Researcher: Which surface does the binder cover? The target is a putative restriction endonuclease domain-containing protein from Acidobacteriaceae, and the binder is a 70-residue minibinder.

Target sequence: MATTPALMTMEQYLHTSFHPDVDFVDGDLQKRNLGEFDHGHLQGLLFAWFLQRMSSTRLIPVVEQRIRVSDRNVRICDVAVVSADAPREQVTMSAPVICIEILSPEDRIARAETVLADYRSMGVPNIWLIDPFRRAAYFFDGSGLHHALDNTLRIAETELALEMDNLFSALDDTKR

Starting binder: MTKDERFNIAEKLFKELYLKYFGKDDYDDFTKDDQKELNKIAKDFNNGKISVSEFEKALSDFLKEVAEKQ

Co-folded model of the target and the binder:
């Protein structure tokens, strides 16, 4: 008799609450590194930036959103930004306009790329990675990860740009 | 030169020079202070304060210095 470790099905995962929530990767539950103050506060700053512009842009920010990126994978997105014109889904299955990942203290950029690739595979046009410790911003597309050298992140097909140095400065101001 | 043209030039030069001095493309080698200096050089170029040749020299000198500290 073969003894195989039991894997969770997608159906079981979707009907299970986790605290904190976890990624689902082909039956494997993957814990996320815990964020600390800088991660959580920056997540809030990103949410607020989009919230303040929601009626003019028709972009809706959501924090800690379950995104079913494929038939086999669900990722917990730090900040997802969806179109007001898109279907409203409790577990997001339509590609968001923007997926934002924020590095935690123990994260490495190379490890984050697997998550970013999942967002790309479902067709997310703007995929951002933020490093609050190095004060750096990156975007990801079909040619891989790109360093936004001036910390400006641009939203495809719009004139909108987020200057991350403003958000990093706001984060720094909390430490006075 | 348009903002998009400057951005594309900056990205291309950065990738080429980074690979030259670090031999990789994972971008894990910068401290917070290194990133701050990089941002200033890139902003000066993107805002038209320095030429392409001035940008390439500044970027090359910066990356060489960071790589030598590794």
């Amino acid at each position: 008799m073969a003894t195989t470790p039991a894997l969770m099905t997608m159906e079981q995962y979707l009907h299970t609450s986790f605290h904190p929530d976890v990624d689902f990767v082909d039956g494997d539950l993957q814990k996320r590194n815990l964020g600390e103050f800088d991660h959580g506060h920056l997540q809030g700053l990103l949410f607020a930036w989009f919230l303040q512009r929601m009626s003019s842009t028709r972009l809706i920010p959501v924090v800690e959103q379950r995104i079913r990126v494929s038939d086999r994978n669900v990722r917990i997105c730090d900040v997802a930004v969806v179109s007001a014109d898109a279907p409203r889904e409790q577990v997001t299955m339509s590609a968001p306009v923007i997926c934002i990942e924020i590095l935690s203290p123990e994260d490495r950029i190379a490890r984050a790329e697997t998550v970013l690739a999942d967002y790309r595979s479902m067709g997310v046009p703007n995929i951002w990675l933020i490093d609050p410790f190095r004060r750096a911003a990156y975007f990801f597309d079909g040619s891989g990860l790109h360093h936004a050298l001036d910390n400006t992140l641009r939203i495809a097909e719009t004139e909108l740009a987020l200057e991350m140095d403003n958000l990093f400065s706001a984060l720094d101001d909390t430490k006075r | 030169m348009t903002k998009d043209e400057r951005f594309n030039i900056a990205e291309k030069l950065f990738k080429e020079l980074y690979l030259k001095y670090f031999g990789k493309d994972d971008y894990d080698d910068f401290t917070k202070d290194d990133q701050k200096e990089l941002n200033k050089i890139a902003k000066d170029f993107n805002n038209g304060k320095i030429s392409v040749s001035e940008f390439e020299k500044a970027l090359s000198d910066f990356l060489k210095e960071v790589a030598e500290k590794q």

Modeller: Two binder helices and their connecting loop cover target strands carrying Tyr138, Phe139, His146 and His147, plus the loops around Arg134 and Leu149. Residues numbered above 100 are the target's, and the rest are the binder's. All structures and binding effects here are computed estimates that only experiments could confirm.

Researcher: What does Y27E/L38D do?

Modeller: Tyr27, in the binder's loop, rests on target Tyr138, and Leu38, in the second helix, on Leu149. The variant is predicted to bind far more weakly and has no reliable pose. Both mutations put acids against largely nonpolar partners, which is probably costly.

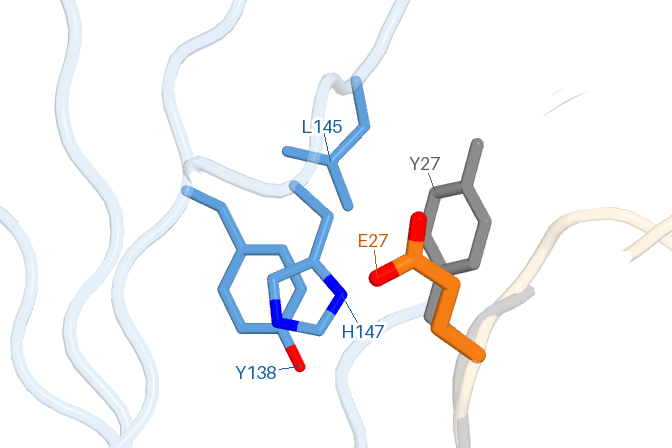
Y27E overlaid on the parent's pose near Tyr138, Leu145 and His147, with the old side chain gray, the new one orange and target residues blue. These views use one predicted model apiece and draw its polar contacts as dashes; only those that persist from model to model count as bonds in the text.

Researcher: And K32I/K43G, both in the second helix?

Modeller: Lys32 lies against target Arg135 despite their like charges, while Lys43 touches Asp150 and forms a salt bridge with Asp165. Computed binding drops sharply, and the placement becomes uncertain. Losing the bridge and putting flexible glycine in a helix may outweigh any relief from repulsion.

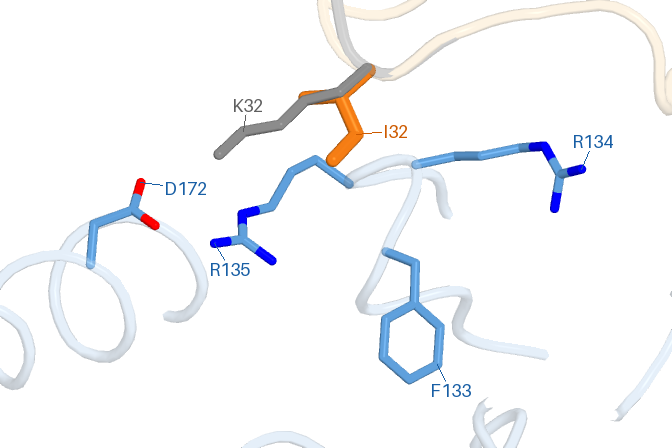
K32I overlaid on the parent's pose near Arg134 and Arg135.

Researcher: How about D26Q/N46R?

Modeller: Asp26 in the loop only grazes target Ile109, and Asn46 in the second helix hydrogen-bonds to Asp150. This variant ranks much lower, with no dependable pose. Arginine might seem suited to an aspartate partner, so the contacts offer no clear explanation.

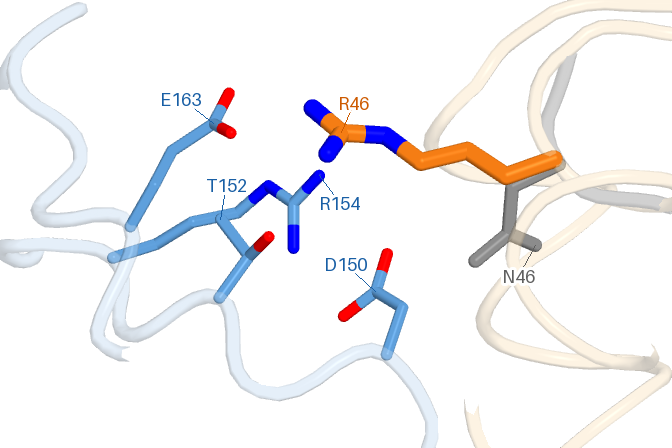
N46R overlaid on the parent's pose near Asp150, Arg154 and Glu163.

Researcher: What happens with N39D/K43S?

Modeller: Asn39, in the second helix, touches target Asn151, and Lys43 pairs with Asp165. Predicted binding is greatly reduced, and no clear docking emerges. Adding an acid and removing a base beside Asp150 and Asp165 plausibly creates repulsion.

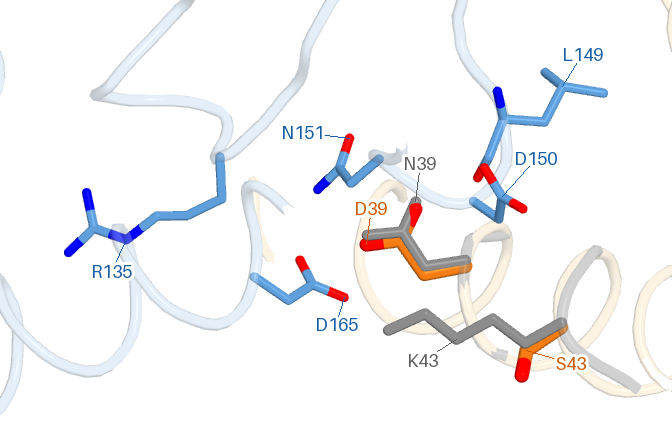
N39D/K43S overlaid on the parent's pose near Asp150, Asn151 and Asp165.

Researcher: What about L38I alone?

Modeller: Leu38 sits against target Leu149. The variant ranks far lower and cannot be placed with confidence. Isoleucine is equally hydrophobic but branches nearer the backbone, so shape or helix preference probably matters here.

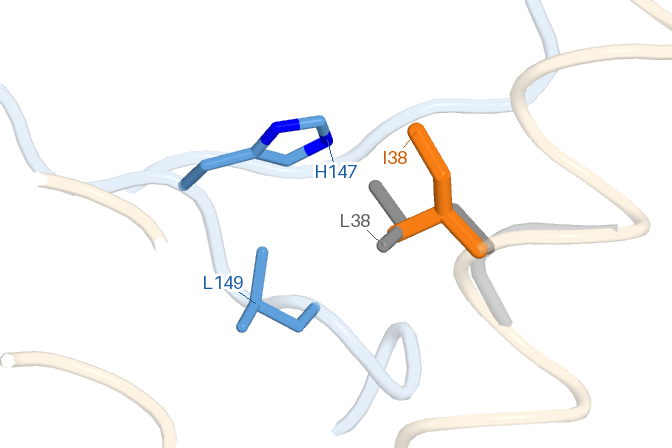
L38I overlaid on the parent's pose near His147 and Leu149.

Researcher: And F14L, in the first helix?

Modeller: Phe14 lies across target His147 and Leu149. Computed binding goes down, leaving the pose in doubt. Leucine may be unable to cover both partners as the flat ring does.

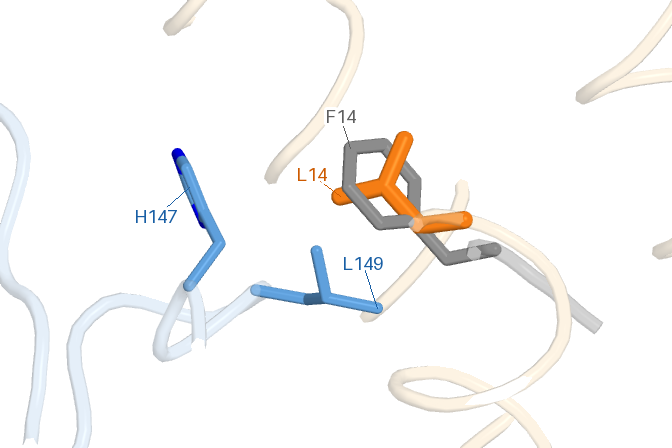
F14L beside target His147 and Leu149.

Researcher: How does A10I fare?

Modeller: Ala10, also in the first helix, just brushes target Leu149. The variant is predicted to bind more weakly, without a trustworthy pose. There may be too little room for a branched side chain.

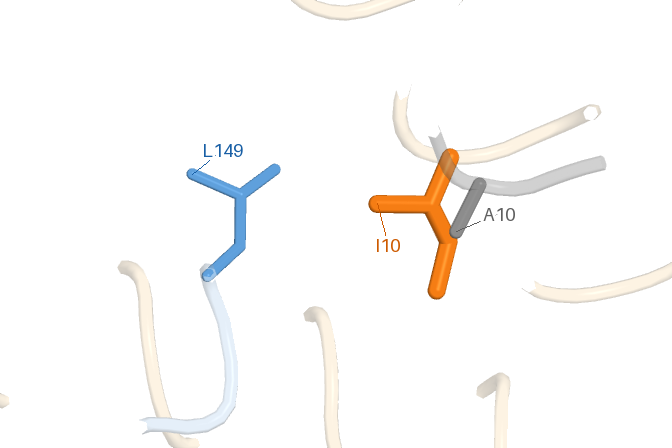
A10I beside target Leu149.

Researcher: What does Y27S do?

Modeller: It removes the loop's ring that rests on target Tyr138. Predicted binding is improved, and this variant becomes the parent. Ser27 makes no lasting target contact, but binder Asp28 now touches Ile109. A smaller residue may let the loop settle differently.

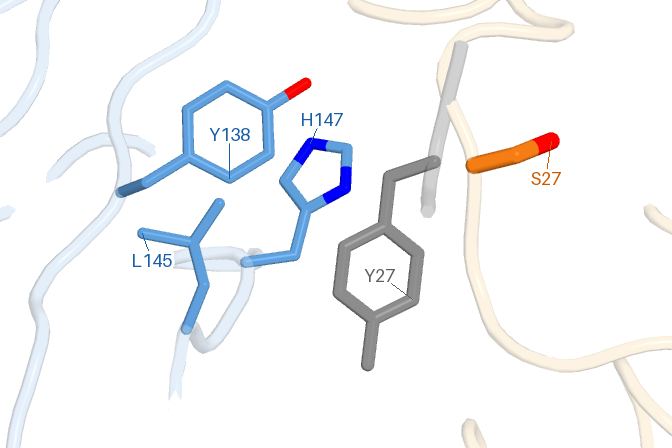
Y27S near target Tyr138, Leu145 and His147.

Researcher: On that parent, what about F7W/E11Y/A42Q?

Modeller: In the first helix, Phe7 contacts target Phe139, while Glu11 now only skims Phe139, His146 and Leu149. Ala42, in the second, sits against Leu149 and Asp150. Computed binding falls steeply, with no settled pose. Three larger side chains could crowd the interface, though their effects cannot be separated.

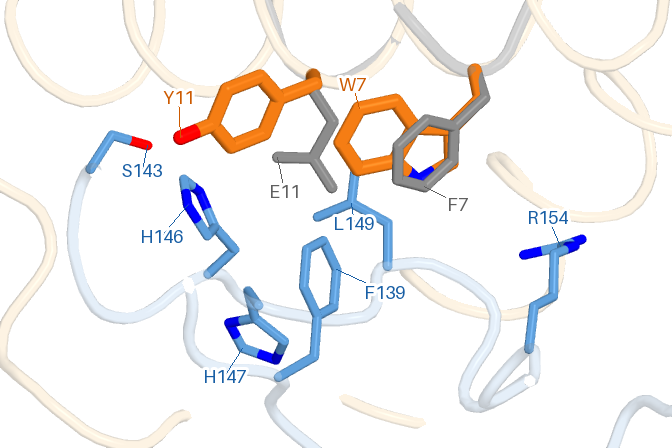
F7W/E11Y overlaid on the parent's pose near Phe139, His146 and Leu149.

Researcher: And E11N/K43D?

Modeller: Glu11 has only those light contacts, whereas Lys43 bridges to target Asp165. The variant is predicted to bind much more weakly, and its position is unresolved. Charge reversal beside two target aspartates is the likelier cause, but Asn11 may contribute.

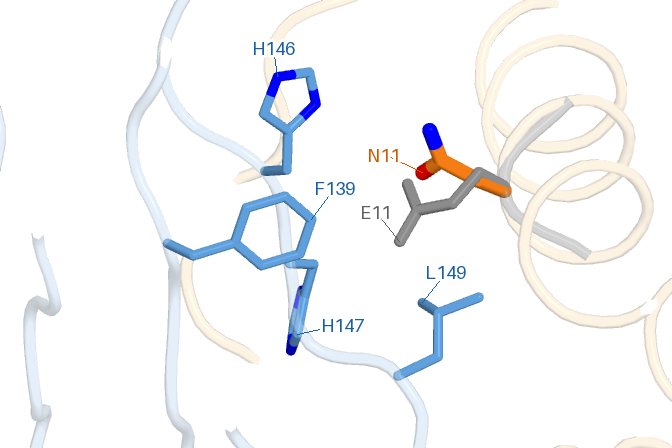
E11N overlaid on the parent's pose near Phe139, His146 and Leu149.

Researcher: What comes of F7I/E11R/N46Y?

Modeller: Phe7 touches target Phe139, Glu11 skims the surface there, and Asn46 hydrogen-bonds to Asp150. Computed binding goes up substantially, and all three mutations join Y27S in the parent. Ile7 meets Arg154, Arg11 takes over the contact with Phe139, and Tyr46 lies against Asp150. Binder Asp28 also regains a salt bridge to Arg108 seen in the starting design. Arginine's long, flat-ended side chain may suit the phenylalanine ring, but no single mutation can be credited.

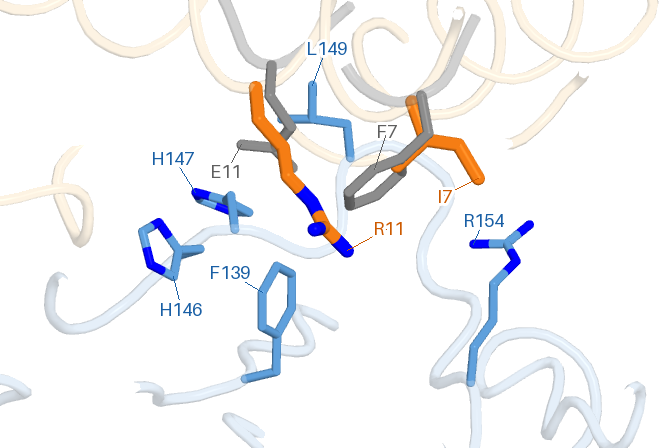
F7I/E11R near target Phe139, His146 and Arg154.

Researcher: How does R11V/D26E compare with that?

Modeller: Arg11 rests on target Phe139, and Asp26 has only a glancing contact with Arg108. The variant ranks far lower and lacks a credible pose. Valine may be too short to reach the ring, though the loop mutation could also matter.

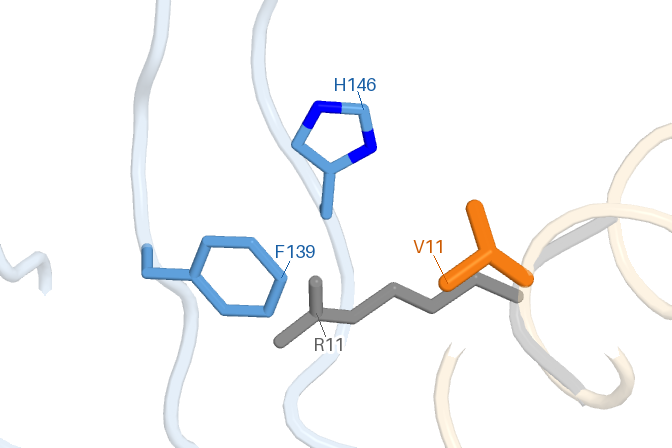
R11V overlaid on the parent's pose near Phe139 and His146.

Researcher: What about K32T/Q35Y/A42N?

Modeller: Along the second helix, Lys32 meets target Arg135, Gln35 meets Ala136, and Ala42 meets Leu149 and Asp150. Predicted binding is heavily reduced, with the docking uncertain. Extra bulk at 35 or 42 might clash, and threonine and asparagine both favor helices less than the residues they replace.

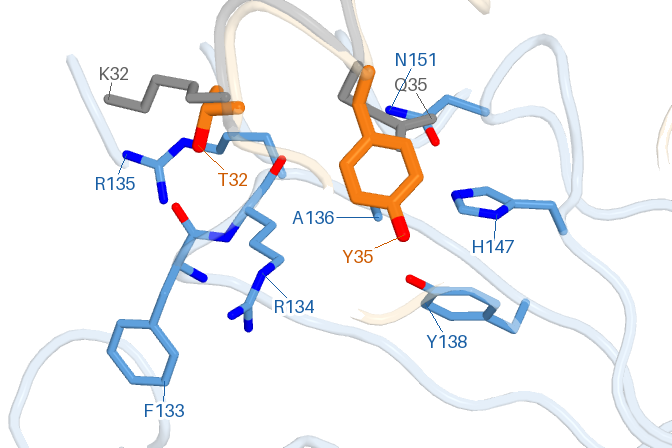
K32T/Q35Y overlaid on the parent's pose near Arg134, Arg135 and Ala136.

Researcher: And A42E by itself?

Modeller: Ala42 tucks its methyl group against target Leu149 and Asp150. Computed binding goes down a long way, and no convincing pose remains. Glutamate brings both bulk and a charge like Asp150's. Since the variants with neutral glutamine or asparagine here also rank lower, limited space is a plausible common cause.

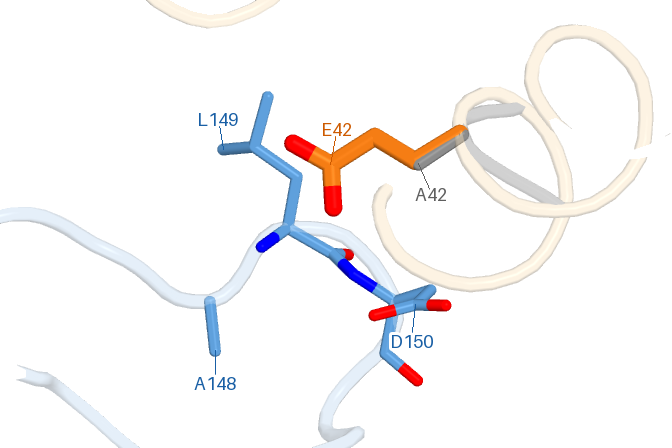
A42E overlaid on the parent's pose near Leu149 and Asp150.

Researcher: What does L38F/N39H/Y46F do?

Modeller: Leu38 contacts target Leu149, and Tyr46 contacts Asp150. In this parent, Asn39 touches Asp150 and Asn151 and hydrogen-bonds to Asp165. The variant is predicted to bind far more weakly, with no secure placement. Rings at 38 and 39 may disturb a close fit, while the effect of losing the tyrosine hydroxyl is unknown.

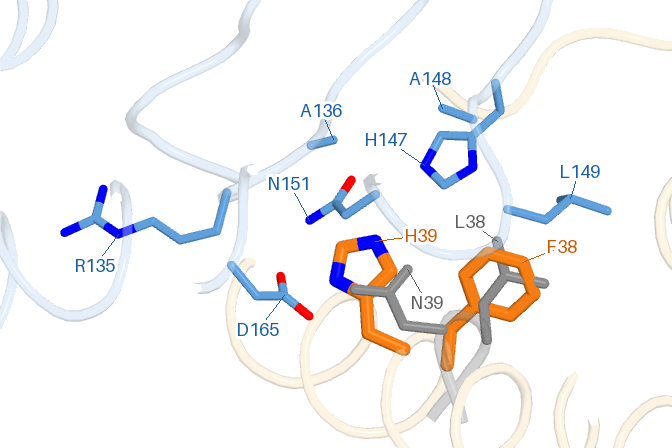
L38F/N39H near target His147, Leu149, Asn151 and Asp165.

Researcher: How about R11Y/S27D?

Modeller: Arg11 lies on target Phe139, and Ser27 by now makes a backbone hydrogen bond to Tyr138. This variant ranks lower. Tyr11 contacts His146 instead, Asp27 only brushes Ile109, Tyr138 and His147, and binder Asp28 loses its bridge to Arg108. The new contacts probably fail to make up for the lost ones.

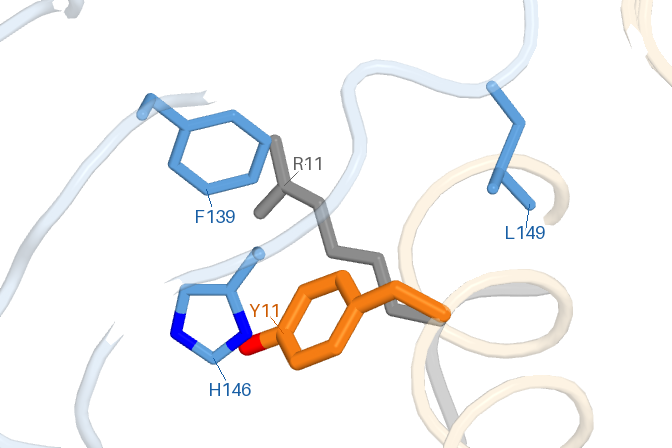
R11Y near target Phe139, His146 and Leu149.

Researcher: And D28F/D34E?

Modeller: In the loop, Asp28 bridges to target Arg108, touches Ile109 and makes a backbone hydrogen bond to Arg134. Asp34, in the second helix, has no persistent target contact. The variant is predicted to bind much more tightly, and both mutations are kept. Phe28 nestles against Ile109, Tyr138, Leu145, His146 and His147, and binder Asp29 now supplies a backbone bond to Arg134, although Asn39 loses its bond to Asp165. Filling this hydrophobic and aromatic patch probably outweighs the lost salt bridge. Glu34 still makes no regular contact, but its share cannot be isolated.

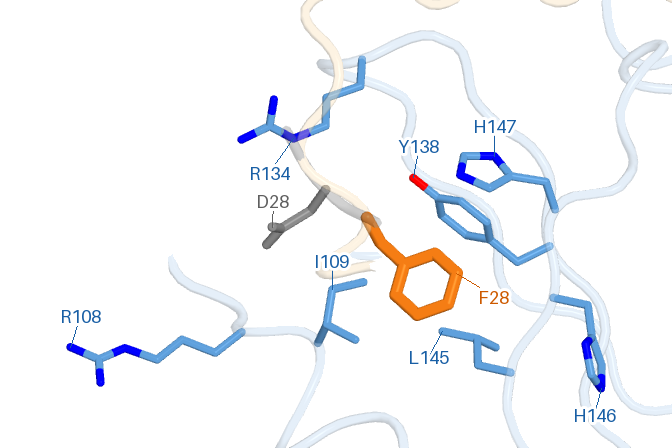
D28F among target Arg108, Ile109, Tyr138, Leu145 and His147.

Researcher: Which design is best overall?

Modeller: That one, carrying F7I/E11R/Y27S/D28F/D34E/N46Y. It ranks far above the start and has a confidently predicted interface.

Final binder: MTKDERINIARKLFKELYLKYFGKDDSFDFTKDEQKELNKIAKDFYNGKISVSEFEKALSDFLKEVAEKQ

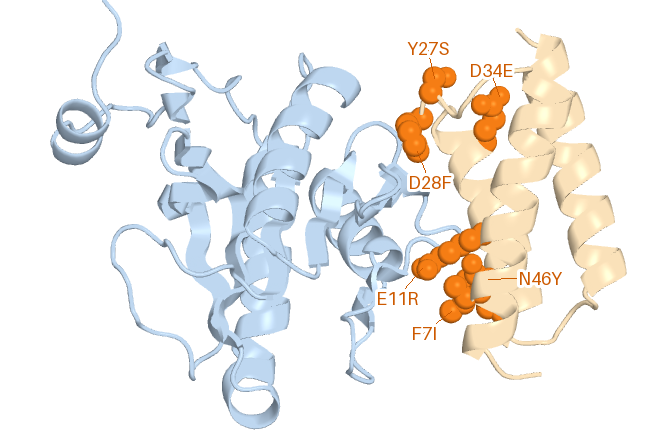
The final complex, with the target pale blue, the binder pale orange and side chains that differ from the start as orange spheres.

Researcher: So what does this target want from a binder?

Modeller: The predictions favor a hydrophobic center, with binder Phe14 and Leu38 on target His147 and Leu149 and a small Ala42 beside them. In the loop they favor an aromatic ring at 28 for the patch around Ile109 and Tyr138, serine over tyrosine at 27, and backbone hydrogen bonds from 29 and 30 to Arg134. Ile7, Arg11 and Tyr46 are favored as a set, meeting Arg154, Phe139 and Asp150. Near the target's Asp150, Asn151 and Asp165, they favor keeping polar Asn39 and positive Lys43.

They weigh against acids at 39, 42 and 43, though only 42 is changed on its own, and against extra bulk at 10 or 42. Even conservative swaps at 14 and 38 reduce predicted binding, so the center appears to need the right shape as well as hydrophobicity.